A minibinder against a heavy-metal-associated domain from Promicromonospora

A tryptophan in a surface loop is the most distinctive residue of this site on the target, a heavy-metal-associated domain-containing protein from Promicromonospora. Around it lie accessible backbone groups, several arginines, a leucine and the N-terminal methionine. The binder is a helical miniprotein of 79 residues.

Target sequence: MRTTELYVNTGTCEHCRRALFTELSAVPGVWRVRIDATSGLVTFRTLSPVDRTRVETAVTDAGFEVRAWR

Starting binder: SSEVEDRFERIVKKYPSVQKVGQEYQKIIGEDEELYDEFIRKGVKVLEAALALGDEELAVRLLREVGEELKKKLAAKKS

Predicted complex (target, then binder):
Amino acid sequence: MRTTELYVNTGTCEHCRRALFTELSAVPGVWRVRIDATSGLVTFRTLSPVDRTRVETAVTDAGFEVRAWR
Amino acid sequence: SSEVEDRFERIVKKYPSVQKVGQEYQKIIGEDEELYDEFIRKGVKVLEAALALGDEELAVRLLREVGEELKKKLAAKKS
């Protein structure tokens, strides 16, 4: 697996972060989602190169905004 | 990545039915790092045993049992 990192907006509620976790964890091939609420860093492991459009959709559906990919 | 995660990865790449169950449970328990690691570790053990018998259906059932056990642990931790 490879580690993928991105940054999202900060200052959201716990329910919003849990929704982000759930939406990202549902993306096929995305594993071990971790969210640092203070920095907005999101990390996860992938079985193959991730579909960035699908990840961005999951982030937006959870009420967040992708600030940057690493 | 750990050796156990690599073994889990190889299995889920080969068996979409197992991947589906694994992702179902990570949505429930996966935010808890301790429970996630336990899921992967116990999951690989039961998956390898069932697949050595050539029984994908058994592998799926056993992984669900591991997932249900950890759901109970999560509920107990929240109380």

Every structure here is computed, and every statement about binding is inferred from those models, with nothing measured.

At the start, the binder's first helix sets Phe8 against target Trp31, Glu9 against target Met1 and Leu47, and Glu5 in salt bridges with target Arg32 and Arg45. Its second helix offers Gln23 and Gln26 to the backbone around the tryptophan, and its third brings Glu33, Tyr36 and Asp37 to target Arg32. Each variant is made from, and compared with, the best sequence so far, called the working design.

Bearing the Q26L and G30L changes, the binder is predicted to bind far less strongly. Its Gln26 hydrogen-bonds to the backbone of target Ser25, Val30 and Arg32, while the backbone of Gly30, in the following loop, bonds to target Arg34. The variant cannot be placed reliably on the target. Leucine has no amide to replace that of glutamine, which is a likely cause, although a bulky residue in place of glycine may also disturb the loop.

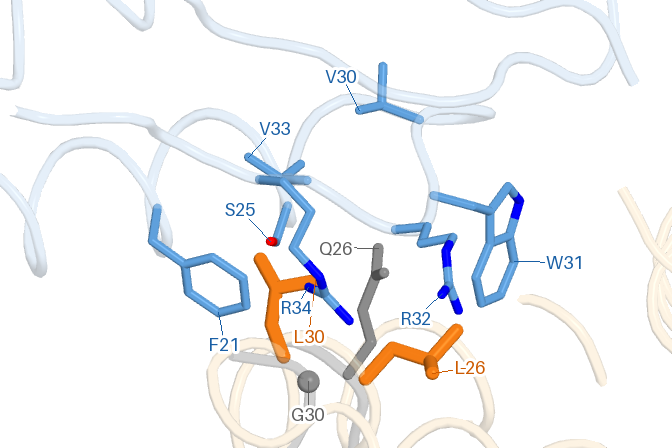
Q26L and G30L laid onto the earlier design's pose, with old side chains gray, new ones orange, and target residues, including Ser25, Val30, Arg32 and Arg34, blue. Throughout, dashed lines are the polar contacts of just the one model drawn; the text follows the consensus of the predictions, so the two can differ.

The K27S and Y36Q variant, modelled in complex with the target, is seemingly a weaker binder. In the binder's second helix, Lys27 rests on target Ser25 and Ala26, whereas the shorter serine only grazes that surface. Gln36 still lies against target Arg32. The binder also loses the hydrogen bonds from Gln26 to target Ser25 and from Gly30 to target Arg34, and new contacts with target Trp31 and Ile35 apparently do not compensate.

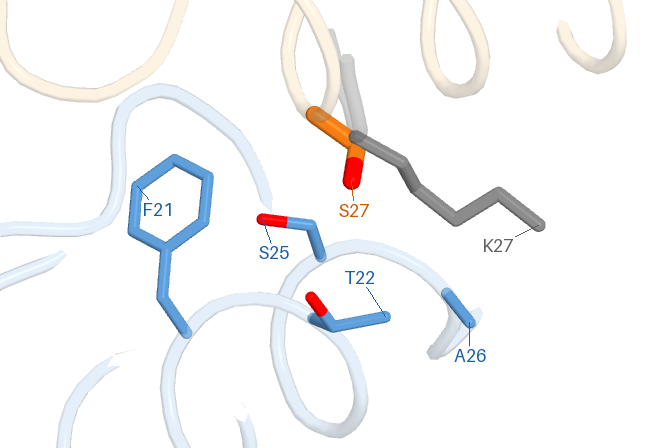
K27S beside target Phe21, Thr22, Ser25 and Ala26.

Together, Y36F and L53K are predicted to make the binder bind better. Phe36 keeps the tyrosine's contact with target Arg32 and also reaches target Trp31, as binder Val12 now does. Position 53, further along the third helix, has no lasting contact before or after. Fuller nonpolar cover of the tryptophan may explain the gain, but the two changes are not separated. Both enter the working design.

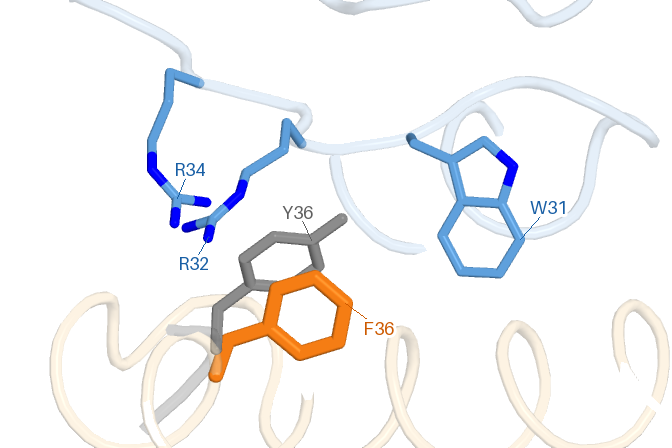
Y36F with target Trp31, Arg32 and Arg34.

With E9R and I40S, the binder is expected to bind much less strongly. In the working design, Glu9 forms a salt bridge with target Arg45. Arg9 lies against target Met1 and Leu47 but forfeits that bridge and brings positive charge toward an arginine-rich surface. Binder position 40 only brushes target Arg32 in either form, so any cost of serine there may arise within the binder's own fold.

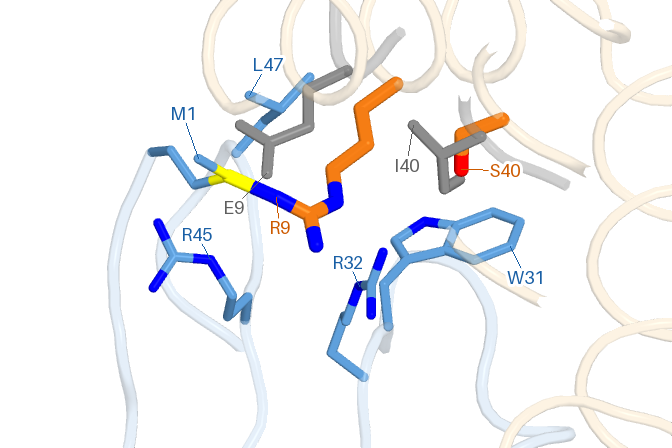
E9R and I40S with target Met1, Arg32, Arg45 and Leu47.

The E31I and F36K variant appears in the model to be a far weaker binder. Glu31, in the binder's loop, pairs with target Arg17 and leans on target Phe21, while binder Phe36 covers target Trp31 and Arg32. No dependable arrangement emerges for the variant. A lysine beside Arg32 would plausibly exchange aromatic packing for repulsion, and isoleucine removes a salt bridge at the same time.

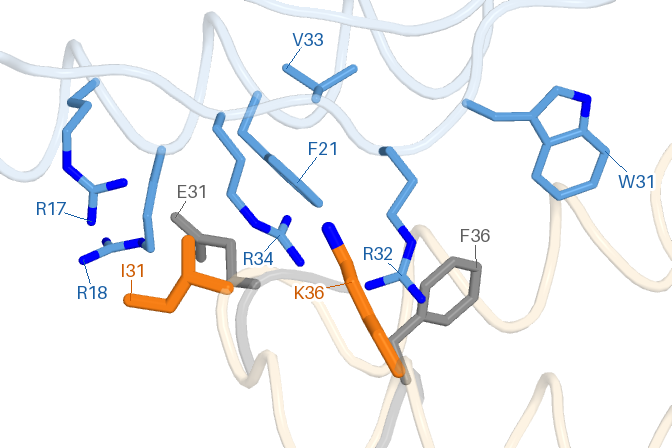
E31I and F36K laid onto the earlier design's pose, with target Arg17, Phe21, Trp31 and Arg32.

The changes Q26E and I40H make the binder bind far worse in the prediction, and its position on the target becomes uncertain. Glutamate has nearly the shape of Gln26, but when charged it cannot donate hydrogen bonds to backbone carbonyls. This suggests that the target backbone at Ser25, Val30 and Arg32 needs the amide itself. Binder Ile40 hardly meets the target, though a contribution from histidine there cannot be excluded.

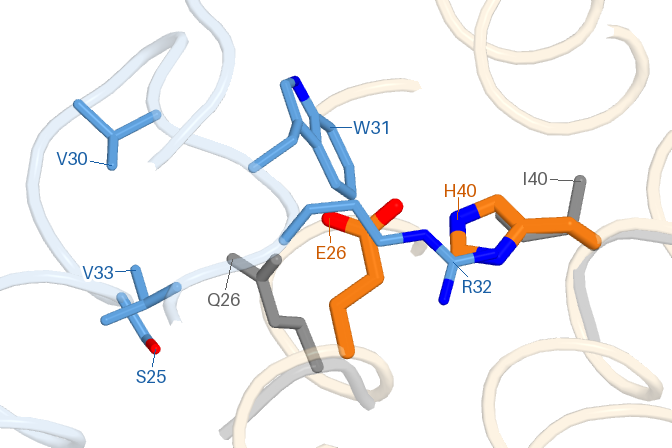
Q26E and I40H laid onto the earlier design's pose, with target Ser25, Val30, Trp31 and Arg32.

Bearing E9I and Y15H, the binder is predicted to bind far more strongly. Ile9 gives up the glutamate's salt bridge to target Arg45, keeps the contact with target Met1 and adds one with Trp31. Binder Asp6 now also lies against Met1 and pairs with Arg45, so the arginine still has a partner. Position 15, in a binder loop, has no persistent target contact. A branched hydrocarbon between methionine and tryptophan is the likelier source of the gain, and both changes are carried forward.

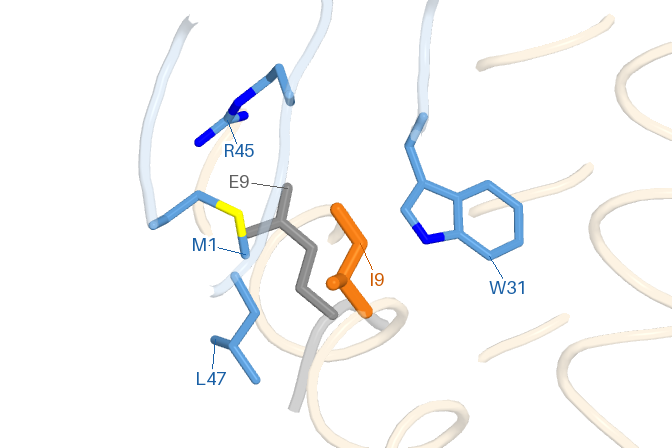
E9I among target Met1, Trp31, Arg45 and Leu47.

The E5W and F8T variant, modelled with the target, seems a much weaker binder. Binder Trp5 spreads over target Trp31, Arg32 and Arg45, but cannot make the glutamate's salt bridges to those arginines. One helical turn along, the small Thr8 loses the contact that Phe8 makes with Trp31. Added bulk at one position apparently does not repay the combined loss of charge pairing and aromatic packing.

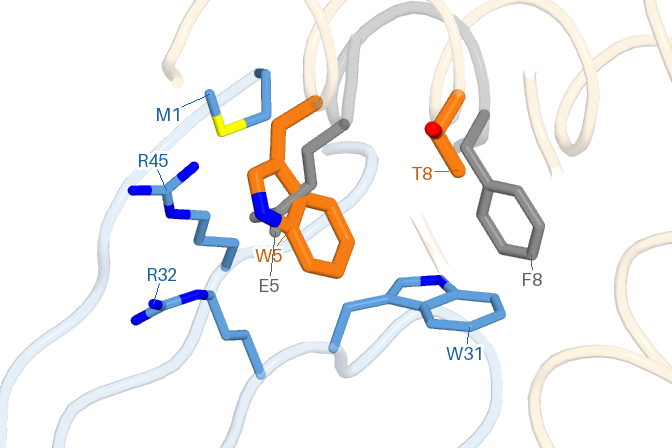
E5W and F8T with target Met1, Trp31, Arg32 and Arg45.

K20A with F36Y leaves predicted binding about the same. Position 20, in the binder's second helix, does not engage the target in either form. Tyr36 lies on target Arg32 as phenylalanine does and adds a hydrogen bond to its backbone, which may only repay the cost of taking the hydroxyl out of water. Either ring seems acceptable in this setting, and the working design stays as it is.

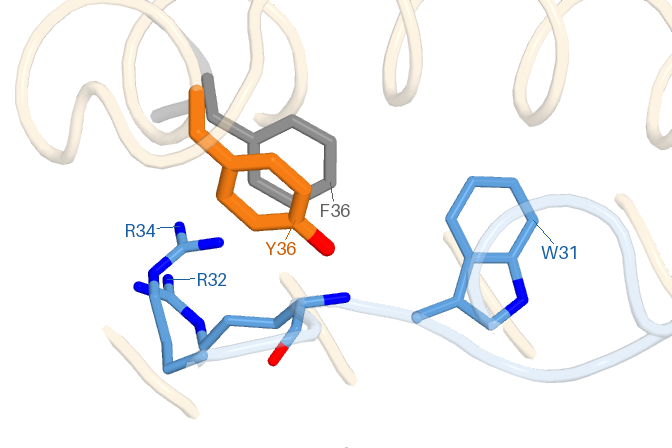
F36Y with target Trp31, Arg32 and Arg34.

Carrying D6R and E33R, the binder is computed to bind far less strongly. Its Asp6 pairs with target Arg45, and its Glu33 with target Arg32 and Arg34. After the changes, Arg6 retains only the contact with target Met1, and Arg33 scarcely reaches the glutamate's former partners. Both reversals put positive charge where the target is already positive, which probably accounts for the loss.

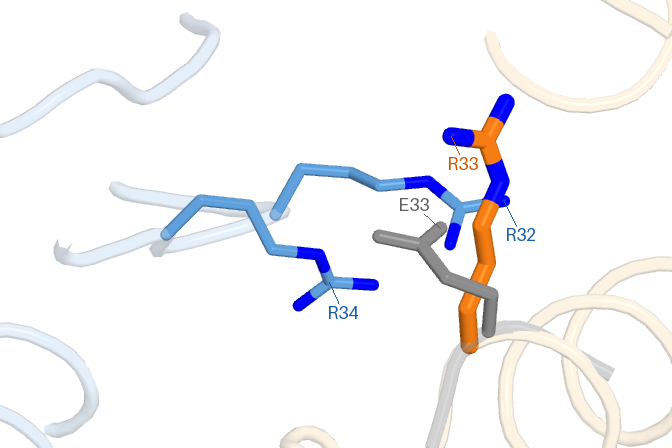
E33R with target Arg32 and Arg34.

The modelled R10E and Q23N variant is seemingly no different as a binder. Although shorter, binder Asn23 preserves the glutamine's hydrogen bonds to the backbone of target Ser25, Val27, Gly29 and Val30, and still touches Trp31, though no longer Pro28. In the first helix, Glu10 largely gives up the arginine's contact with target Leu47. The changes may each be neutral or may offset one another, and the pair is not adopted.

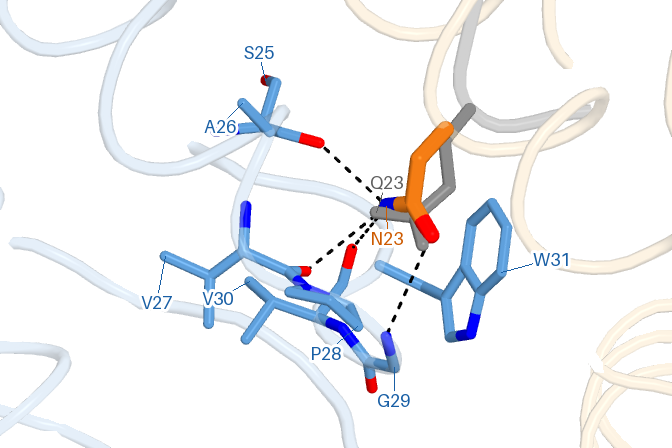
Q23N beside the target segment from Ser25 to Trp31.

G22Y and Q26I together are expected to make binding far worse, and the variant finds no trustworthy placement. Isoleucine cannot reproduce the hydrogen bonds from binder Gln26 to the target backbone. Binder Gly22 sits just within reach of target Trp31, where a tyrosine may not fit. Leucine, glutamate and isoleucine at position 26 all accompany the same result, which points to the glutamine, although each comes with a second change.

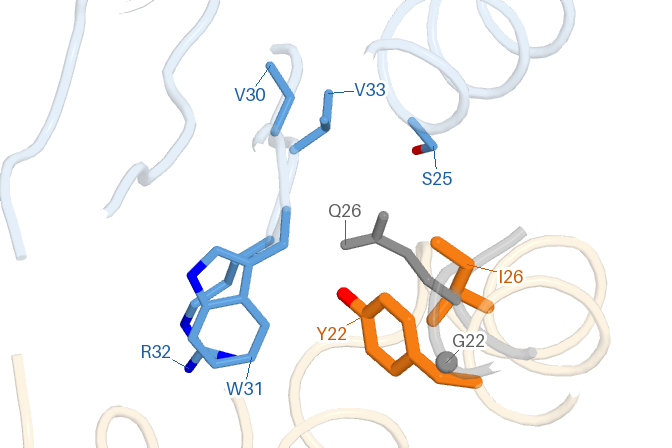
G22Y and Q26I laid onto the earlier design's pose, with target Ser25, Val30, Trp31 and Arg32.

Bearing Q23N and F36Y, the binder is predicted to bind less strongly. Tyr36 again bonds to the backbone of target Arg32, but this time Asn23 loses its backbone hydrogen bonds and keeps only the contact with target Trp31. Each change has already appeared in a neutral pair. A reasonable reading is that the shorter amide has marginal reach, so that its bonding depends on the rest of the binder.

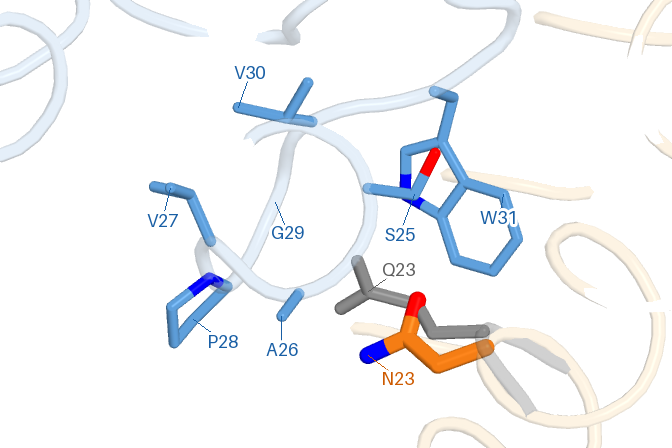
Q23N with target Ser25, Val27, Gly29, Val30 and Trp31.

The R10E and V12T variant, modelled in the complex, is seemingly a stronger binder. Thr12 rests on target Trp31 as valine does, and Glu10 draws away from target Leu47. Elsewhere, binder Phe36 regains the tryptophan, binder Glu31 switches from target Arg17 to Arg18, and binder Glu33 loses its bridge to target Arg32. These contacts do not clearly explain the gain, though a more negative binder may suit the basic site. Both changes join the working design.

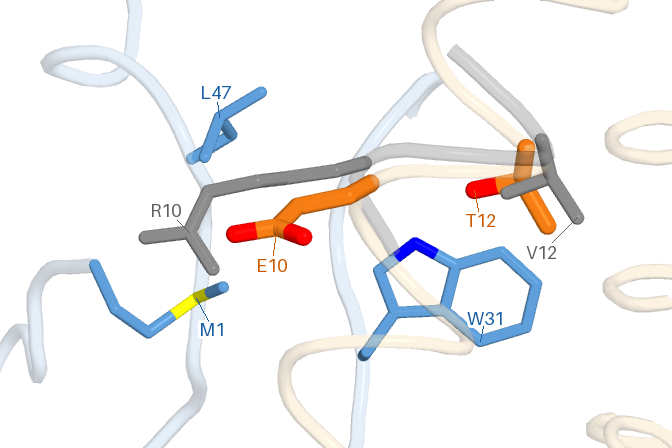
R10E and V12T with target Met1, Trp31 and Leu47.

D6S and G30A make the binder bind far worse by prediction. Ser6 loses the aspartate's salt bridge to target Arg45 and only skims target Met1. Ala30 keeps the backbone hydrogen bond to target Arg34, but binder Lys13 and Lys27 slip off target Leu47 and Ser25. The missing carboxylate is the most visible cause, although alanine could also strain a loop that holds glycine.

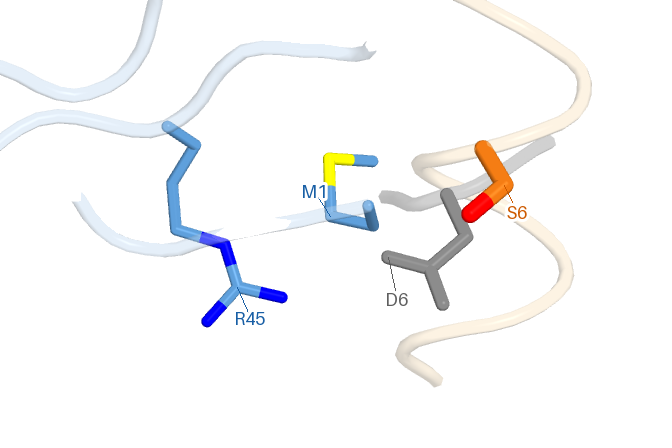
D6S with target Met1 and Arg45.

With I9N and E33A, the binder is expected to bind much less strongly. Asn9 hydrogen-bonds to target Trp31 and touches Leu47, replacing the isoleucine's nonpolar packing against Met1 and Trp31. The bridge from binder Asp6 to target Arg45 also disappears, and Ala33 retains little of the glutamate's contact with target Arg34. A new hydrogen bond seems poor compensation for the lost hydrophobic fit.

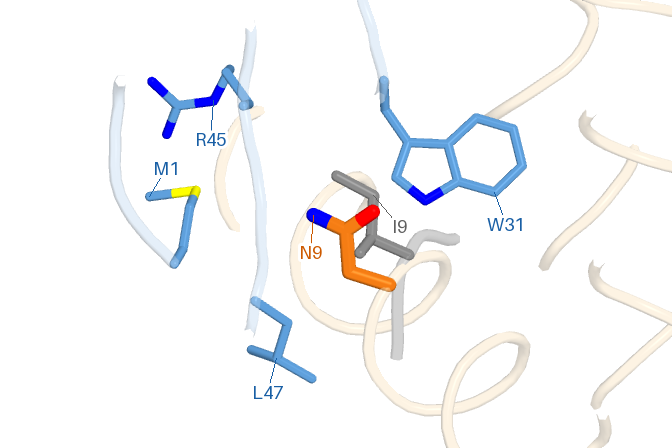
I9N among target Met1, Trp31, Arg45 and Leu47.

The E31W and E33A variant appears in the model to bind about as well as the working design, and is not carried forward. The binder's new tryptophan lies across target Arg17, Arg18 and Phe21, trading a salt bridge with Arg18 for broader packing. Ala33 again makes only glancing contact. Unless the tryptophan masks a loss, E33A costs little, which implicates I9N in the preceding variant.

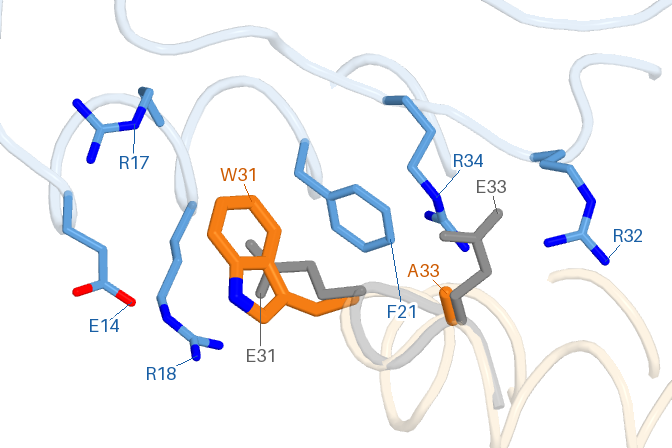
E31W and E33A with target Arg17, Arg18, Phe21, Arg32 and Arg34.

I9L and T12Y are predicted to make the binder bind far worse. Leu9 keeps the contacts with target Met1 and Trp31 and adds Leu47, and Tyr12 meets Trp31 as threonine does. However, binder Asp6 loses both target Met1 and Arg45, and binder Gln23 loses its bond to target Gly29. The larger ring or the differently branched leucine may shift the helices enough to spoil these neighbouring interactions.

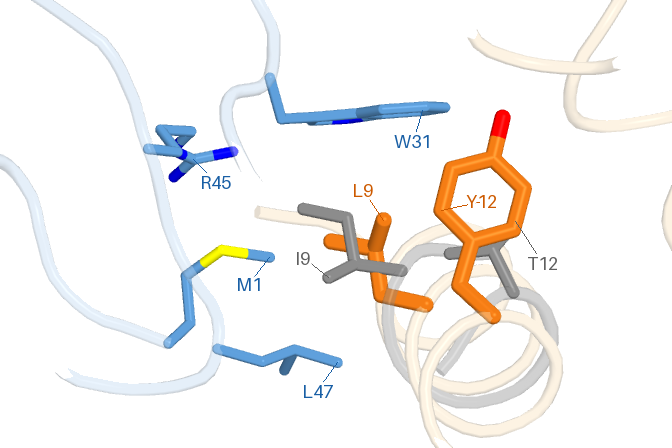
I9L and T12Y with target Met1, Trp31, Arg45 and Leu47.

The best design overall carries E9I, R10E, V12T, Y15H, Y36F and L53K. It is predicted to bind far better than the starting binder, and its interface is modelled with confidence.

Final binder: SSEVEDRFIEITKKHPSVQKVGQEYQKIIGEDEELFDEFIRKGVKVLEAALAKGDEELAVRLLREVGEELKKKLAAKKS

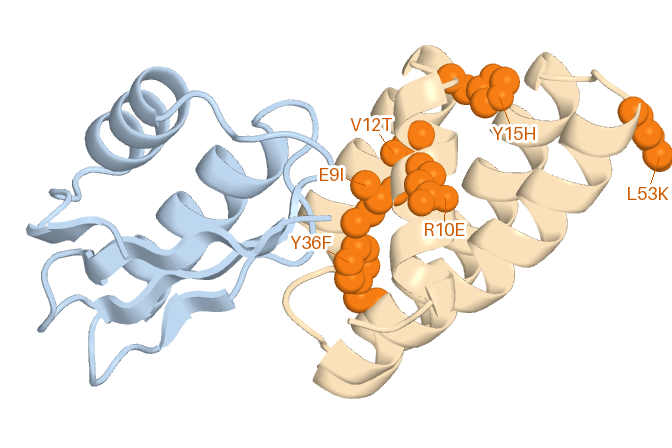
The whole final complex, with the target pale blue, the binder pale orange, and side chains that differ from the start as orange spheres.

The predictions favor a binder that surrounds target Trp31 while hydrogen-bonding to the backbone around it. Glutamines at binder positions 23 and 26 supply those bonds, with asparagine an unreliable substitute at 23. The packing comes from binder Phe8, Ile9, a compact residue such as threonine at 12, and an aromatic ring at 36. At the rim, binder Glu5, Asp6 and Asp37 pair with target Arg32 and Arg45, and every variant that breaks the bridge from Asp6 to Arg45 is predicted to bind far worse. Binder positions 31 and 33 appear more tolerant.

Since the changes come in pairs, these assignments remain inferences. On that footing, the predictions disfavor replacing Gln26, adding positive charge opposite the target's arginines, making position 9 polar, and enlarging the small residues at binder positions 12, 22 and 30.